The binder covers a surface of helices and loops on a double zinc ribbon domain-containing protein from Gammaproteobacteria, where charged side chains lie among aromatic and aliphatic ones. The binder is a nanobody (VHH), numbered sequentially along its chain rather than by an antibody scheme. All structures and outcomes here come from computation, not experiment.

Target sequence: MSMRGIGLLRKGLDVIYPPVCVLCGAPGSAGRALCAACAGGLPQVEHACACCGRPLAPIAGTVCGRCLRRPPPYDAVFAPLRYAEPVDRLIAEFKFRGRLAHATLCAALLIDAAERAGRRPPALLLPVPLHRARLRERGYNQALEMARPLARHWGVRVDAFALRRVRATRAQMQLPARQRLRNLRGAFAVSSRARLPAAVAIVDDVMTTGATAAELARVLRRAGVKRVEIWALARAGEAR

Starting design, the first running best: EVQLVESGGGLVQAGGSLRLSCVASGINSLEFEGAWYRQPPGNERDWVATIHGRYPIYADSVKGRFTVSRDNAKNTLYLQMNSLEPEDTATYYCWDEFIDIWGQGTLVTVSS

A model of the two together, with the target as the first chain:
Amino acid sequence: MSMRGIGLLRKGLDVIYPPVCVLCGAPGSAGRALCAACAGGLPQVEHACACCGRPLAPIAGTVCGRCLRRPPPYDAVFAPLRYAEPVDRLIAEFKFRGRLAHATLCAALLIDAAERAGRRPPALLLPVPLHRARLRERGYNQALEMARPLARHWGVRVDAFALRRVRATRAQMQLPARQRLRNLRGAFAVSSRARLPAAVAIVDDVMTTGATAAELARVLRRAGVKRVEIWALARAGEAR
Amino acid sequence: EVQLVESGGGLVQAGGSLRLSCVASGINSLEFEGAWYRQPPGNERDWVATIHGRYPIYADSVKGRFTVSRDNAKNTLYLQMNSLEPEDTATYYCWDEFIDIWGQGTLVTVSS
């Protein structure tokens, strides 16, 4: 059976057996596993730091205080949803229900937001690499599965292997905890076989403190990349 | 120093309950995606439960019996284990993916 034949069968099954909303159990809308009411209720980032994408109060200007003091190594962030109820449930369901339906849903939400904002990614998408223990647990990398529909939508490429998570060495485990947490130094590398254009997008499901994005951006810039964008479905605020 | 310290293990009769704790120090609470694993005697380490944000996720073998939770103010991950069976006998480990560290483990023995 060709992959094209599998795709046609799946479309026919969606018409006959519409997907169920992952959040409330009602019938999904527009062939998605999310009903219109739940889609309309997703918390948005209304005002965001122009550098790191962190939610800002409407009167706080365009750049957060942290980025004014220390600009991040990446050039832009697109992360349209707040990481809060029920977006955190949606992302958790993506990780544990079924890759195809949920990957398509999460990518569709990001695509819809990007089209409304007049945004498109650079021509190469690089998913955040998943730790080996998580890969054994889940069997797939959720960032990669989200990146594929994004790439298909804009006609751009995905490189699943350019960014690698490296094992911590004994020397790295001896670094001060603050330095390891803040910078994730030594946790990532660019594959020696990677061919990287001047502009790339790092893809993830959630951007929390931005520490992972910053270290990946530093590694990519050392490899010669000129522009690094971060694309994520959701953005967390600061820890309290 | 970054540490994960498990506690609460012990010997319990089948059908009993235990509550495990994992205290994380030196880790930002937004970056601590807490997970429980267990290693039965003579076997490989198996995933038990994860809390993603505030959303708990379980291995099929423990659904309905175990509850994972987190107290962000104390940076502590909990595993409430109910209706314990001899097959639950294992050393239980807390793991943090962000820094890639494991706790020392706490032994749970369930007698029939």

## Candidate 1: G53→S

Is the variant with G53→S, in CDR2, predicted to bind less well than the starting design?

Prediction: No, it binds better. Glycine only grazes target Y83, while serine also brushes target D88; binder E33 loses its salt bridge to target K95. These contacts hardly explain the gain, though serine may steady the loop. G53→S is carried forward.

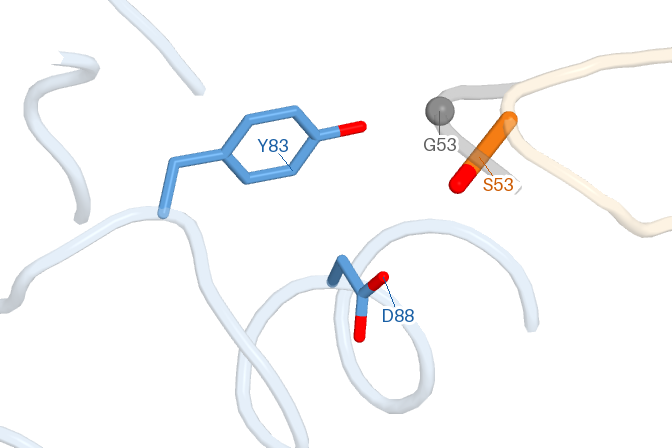
G53→S beside target Y83 and D88, with the old side chain gray, the new one orange and target residues blue. In every panel, a dashed line is a polar contact in that particular model; the text follows the consensus of the predictions, so the two can differ.

## Candidate 2: H52→I

Would you expect H52→I, in CDR2, to loosen the binder's hold?

Prediction: No, it tightens it. Both residues rest against target A92, K95 and F96, but nonpolar isoleucine may better suit this patch of methyl group, lysine stem and aromatic ring. The binder also shifts: its F32 meets target Y83 and T208, and its E1 pairs with target R178, while its E31 loses hydrogen bonds to target T208 and T209. H52→I joins the running best.

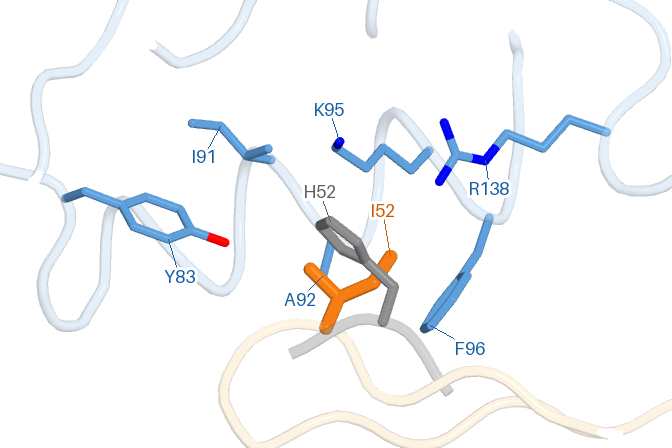
H52→I with target Y83, A92, K95 and F96.

## Candidate 3: I52→F

How does I52→F alter the modelled interaction?

Prediction: The interaction is diminished. Phenylalanine keeps isoleucine's partners and adds target Y83 and I91, but the binder moves, parting its F32 from target Y83 and its E1 from target R178. Since histidine also trails isoleucine, a branched aliphatic side chain may fit here better than a ring. I52 stays.

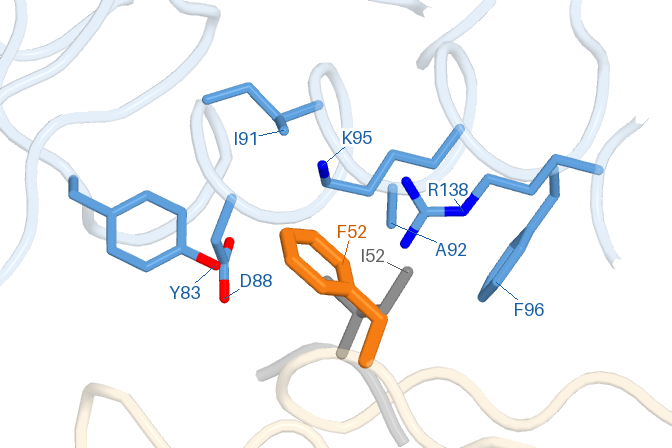
I52→F among target Y83, I91, A92, K95 and F96.

## Candidate 4: S53→D

Is it correct to say that the S53→D variant outperforms the running best in predicted binding?

Prediction: No, it underperforms by a wide margin. In the running best, S53 now lies against target D88 and hydrogen-bonds to it. Aspartate puts a negative charge beside that carboxylate, and the resulting repulsion probably explains both the loss and a shift in the binder's position. S53 is retained.

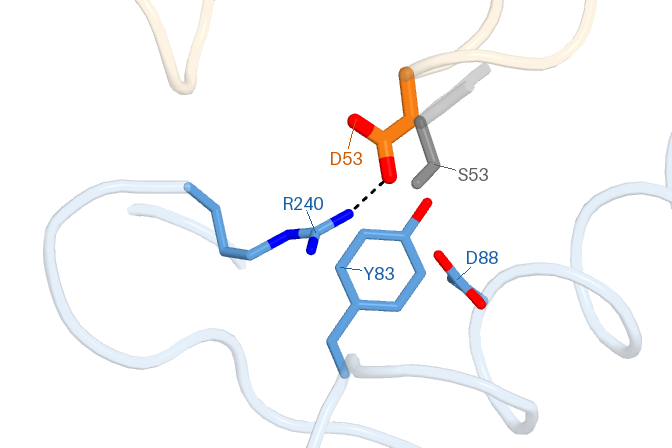
S53→D with target Y83, D88 and R240.

## Candidate 5: N28→G

Would you classify N28→G, in CDR1, as enhancing, reducing or neutral for computed affinity?

Prediction: About neutral. Asparagine only skims target T209, and glycine makes no lasting contact, so there seems little to lose at this position. The running best keeps N28.

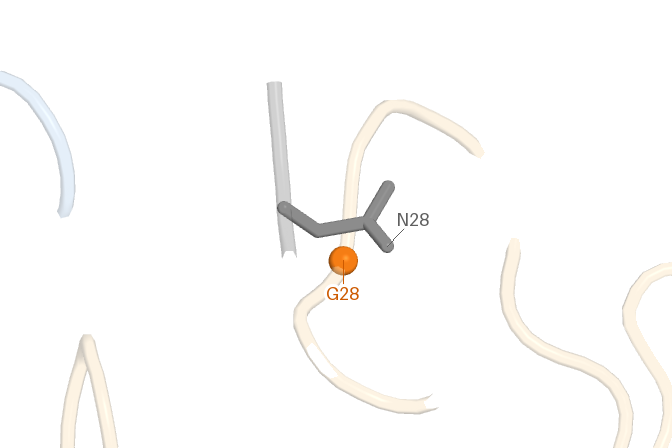
N28→G, with no target residue near enough to be drawn.

## Candidate 6: Y55→R

Does the variant with Y55→R, in CDR2, have weaker predicted binding than the running best?

Prediction: Yes, far weaker. Tyrosine lies along target D88, R89 and A92 on a helix. The variant cannot be placed reliably on the target, so its contacts are unknown. Losing the ring's broad packing surface is a plausible cause, perhaps worsened by a positive charge near target R89. Y55 stays.

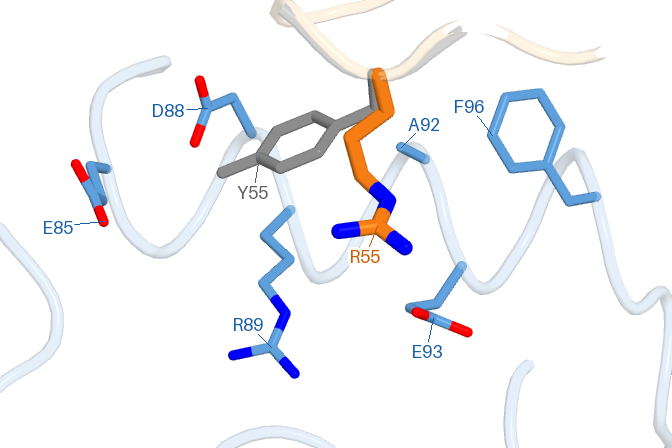
Y55→R laid onto the earlier design's pose, near target D88, R89 and A92.

## Candidate 7: Y55→Q

Would you expect Y55→Q to loosen the hold on the target?

Prediction: Yes, it loosens greatly. Again, no dependable binding arrangement emerges. Glutamine is uncharged, so repulsion alone cannot explain both results at this position; the shared problem is more likely the loss of tyrosine's ring against the helix. Y55 is kept.

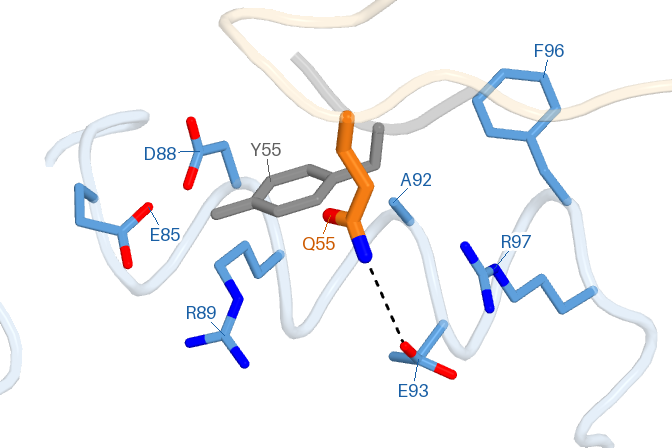
Y55→Q with target D88, R89, A92 and F96.

## Candidate 8: T50→H

What does T50→H, in CDR2, do to the modelled interaction?

Prediction: It diminishes it. Threonine hydrogen-bonds to target E137, whereas histidine leans on target R134 and hydrogen-bonds there instead. Binder I101 gains contact with target L181, but binder E1 loses its salt bridge to target R178. The small hydroxyl side chain may be the better fit beside E137, and T50 remains.

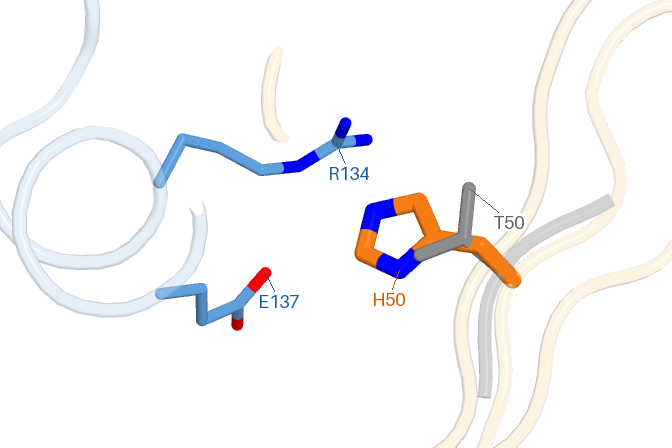
T50→H beside target R134 and E137.

## Candidate 9: S53→H and W95→Q

Is it fair to expect S53→H in CDR2, together with W95→Q in CDR3, to outperform the running best?

Prediction: No, the pair falls far short. It removes both the serine that bonds to target D88 and the tryptophan that spreads over target H131, A133 and R134. Either loss could matter, but the complex is too uncertain to interpret, and neither replacement is tested alone. Both are dropped.

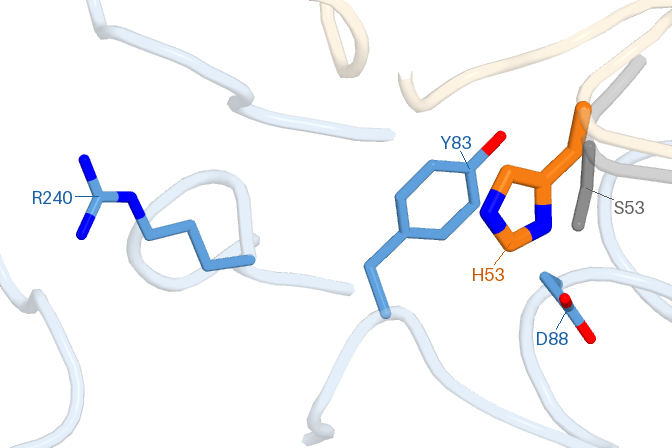
S53→H with target Y83, D88 and R240.

## Candidate 10: E31→D

Is E31→D, in CDR1, expected to be affinity-enhancing, affinity-reducing or neutral?

Prediction: Roughly neutral. Glutamate touches target R240 and hydrogen-bonds to its backbone, while the shorter aspartate scarcely reaches it. That bond may matter little, or new links from binder E44 to target R136 and binder T50 to target R134 may compensate. E31 stays.

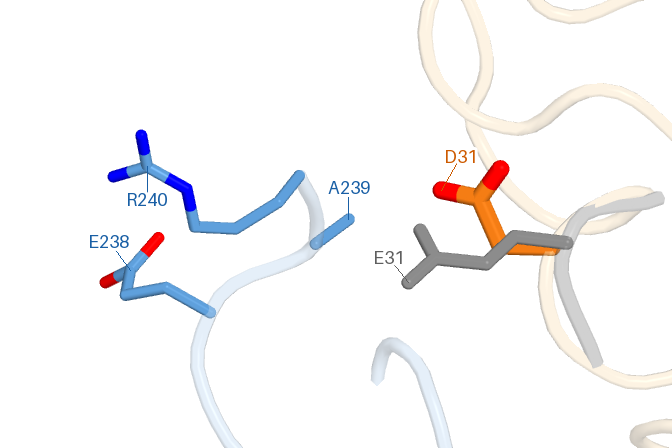
E31→D near target E238, A239 and R240.

## Candidate 11: F32→N and W95→A

With F32→N in CDR1 and W95→A in CDR3, is the nanobody predicted to bind less well than the running best?

Prediction: Yes, much less well. F32 nestles against target Y83, T208 and A236, and W95 covers target H131, A133 and R134. With smaller residues at both sites, no trustworthy pose is found. Lost aromatic packing is a likely reason, though each replacement's share is unknown. Neither is carried forward.

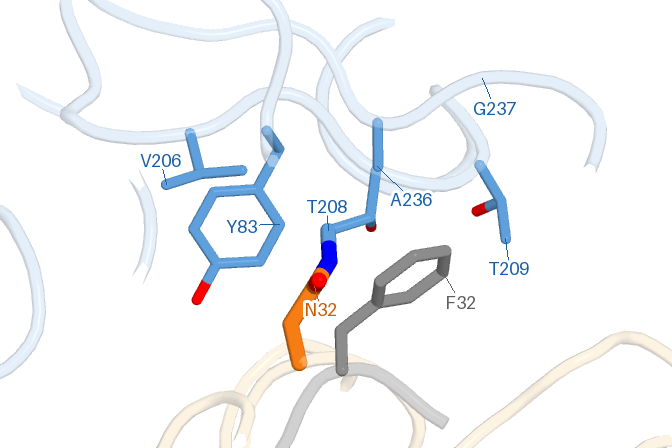
F32→N among target Y83, T208, T209 and A236.

## Candidate 12: R54→E

Should we expect R54→E, in CDR2, to loosen the binder's grip?

Prediction: Yes, it loosens sharply. Arginine forms salt bridges with target E85 and D88. Glutamate finds no stable partner, and the binder shifts, separating its F32 from target A236. The acidic pair probably repels the reversed charge, echoing S53→D. R54 remains.

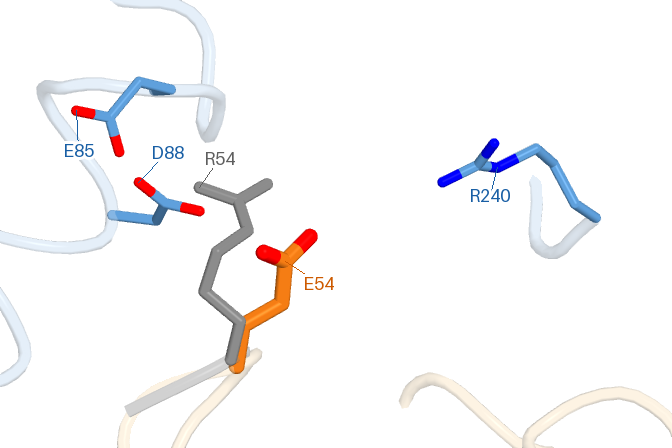
R54→E with target E85, D88 and R240.

## Candidate 13: E31→I and E33→P

How do E31→I and E33→P, both in CDR1, change the modelled interaction?

Prediction: It is greatly diminished. Isoleucine cannot make E31's side-chain hydrogen bond to target R240, and proline cannot make E33's salt bridges with target K95, R134 and R138. The variant's placement is unresolved. Lost charge pairing or a backbone distorted by proline could be responsible, but the two replacements cannot be judged separately. Both glutamates stay.

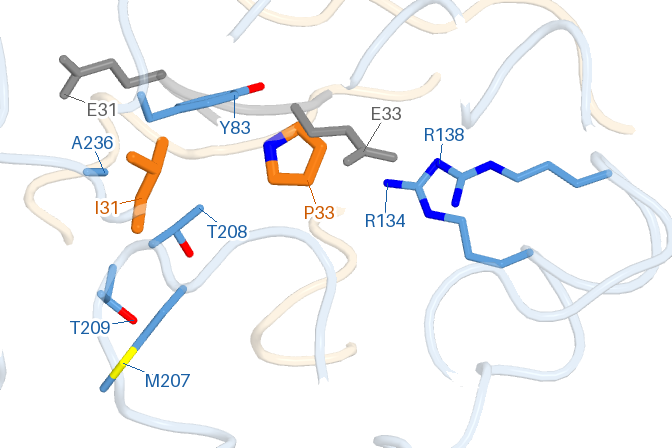
E31→I and E33→P laid onto the earlier design's pose, with target Y83, R134, R138 and T208.

## Candidate 14: I57→K and F98→L

Is it correct to say that I57→K in CDR2, with F98→L in CDR3, outperforms the running best in predicted binding?

Prediction: Yes, it outperforms it. Lysine keeps isoleucine's contact with target F96 and adds a hydrogen bond to that residue's backbone. Leucine sits against target A211, as phenylalanine does, and its backbone hydrogen-bonds to target R165. Binder T50 also meets target F96, while binder E1 leaves target R178. The added hydrogen bonds may explain the gain, but the credit belongs to the pair. Both are carried forward.

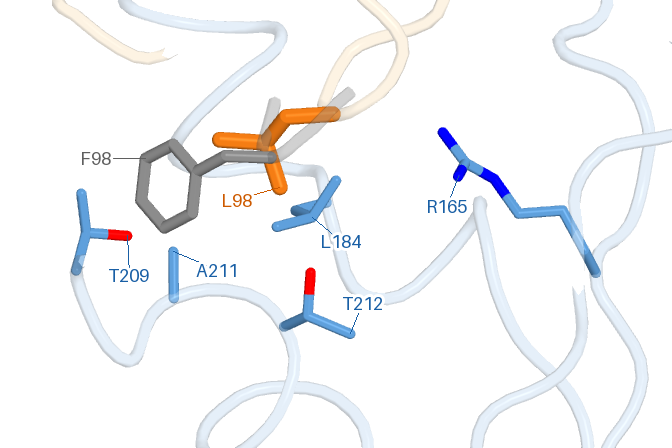
F98→L with target R165, L184 and A211.

## What does this target want from a binder?

The best design overall carries H52→I, G53→S, I57→K and F98→L. It is predicted to bind far better than the starting design, with moderate confidence in the modelled interface.

Final sequence: EVQLVESGGGLVQAGGSLRLSCVASGINSLEFEGAWYRQPPGNERDWVATIISRYPKYADSVKGRFTVSRDNAKNTLYLQMNSLEPEDTATYYCWDELIDIWGQGTLVTVSS

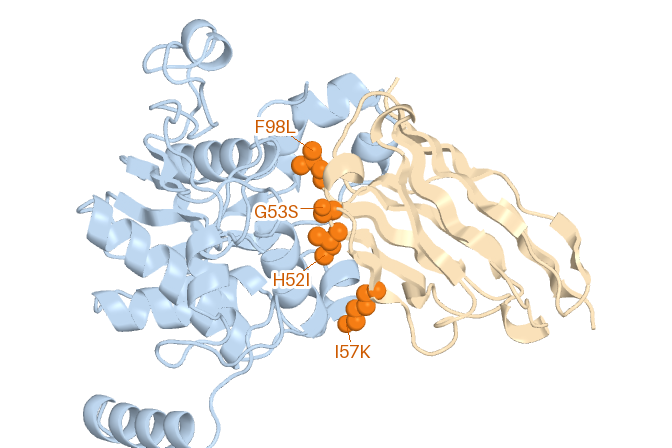
The final complex, with the target pale blue, the binder pale orange and side chains that differ from the start as orange spheres.

In CDR2, the predictions favor a branched hydrophobic residue at binder position 52 against target A92, K95 and F96, and tyrosine at 55 along the same helix. Near acidic target E85 and D88, they favor serine at binder position 53 and a positive arginine at 54. Threonine at 50 supplies a hydrogen bond to target E137, and lysine at 57 with leucine at 98 is favored as a pair.

In the other loops, binder E33 pairs with target K95, R134 and R138, while binder F32 and W95 provide aromatic packing near target Y83 and H131 respectively. All three appear worth keeping, though they are tested only in double replacements. Binder positions 28 and 31 tolerate glycine and aspartate respectively.

The predictions argue against negative charge at binder positions 53 and 54, histidine at 50, the rings tried at 52, and trading tyrosine at 55 for a flexible polar side chain.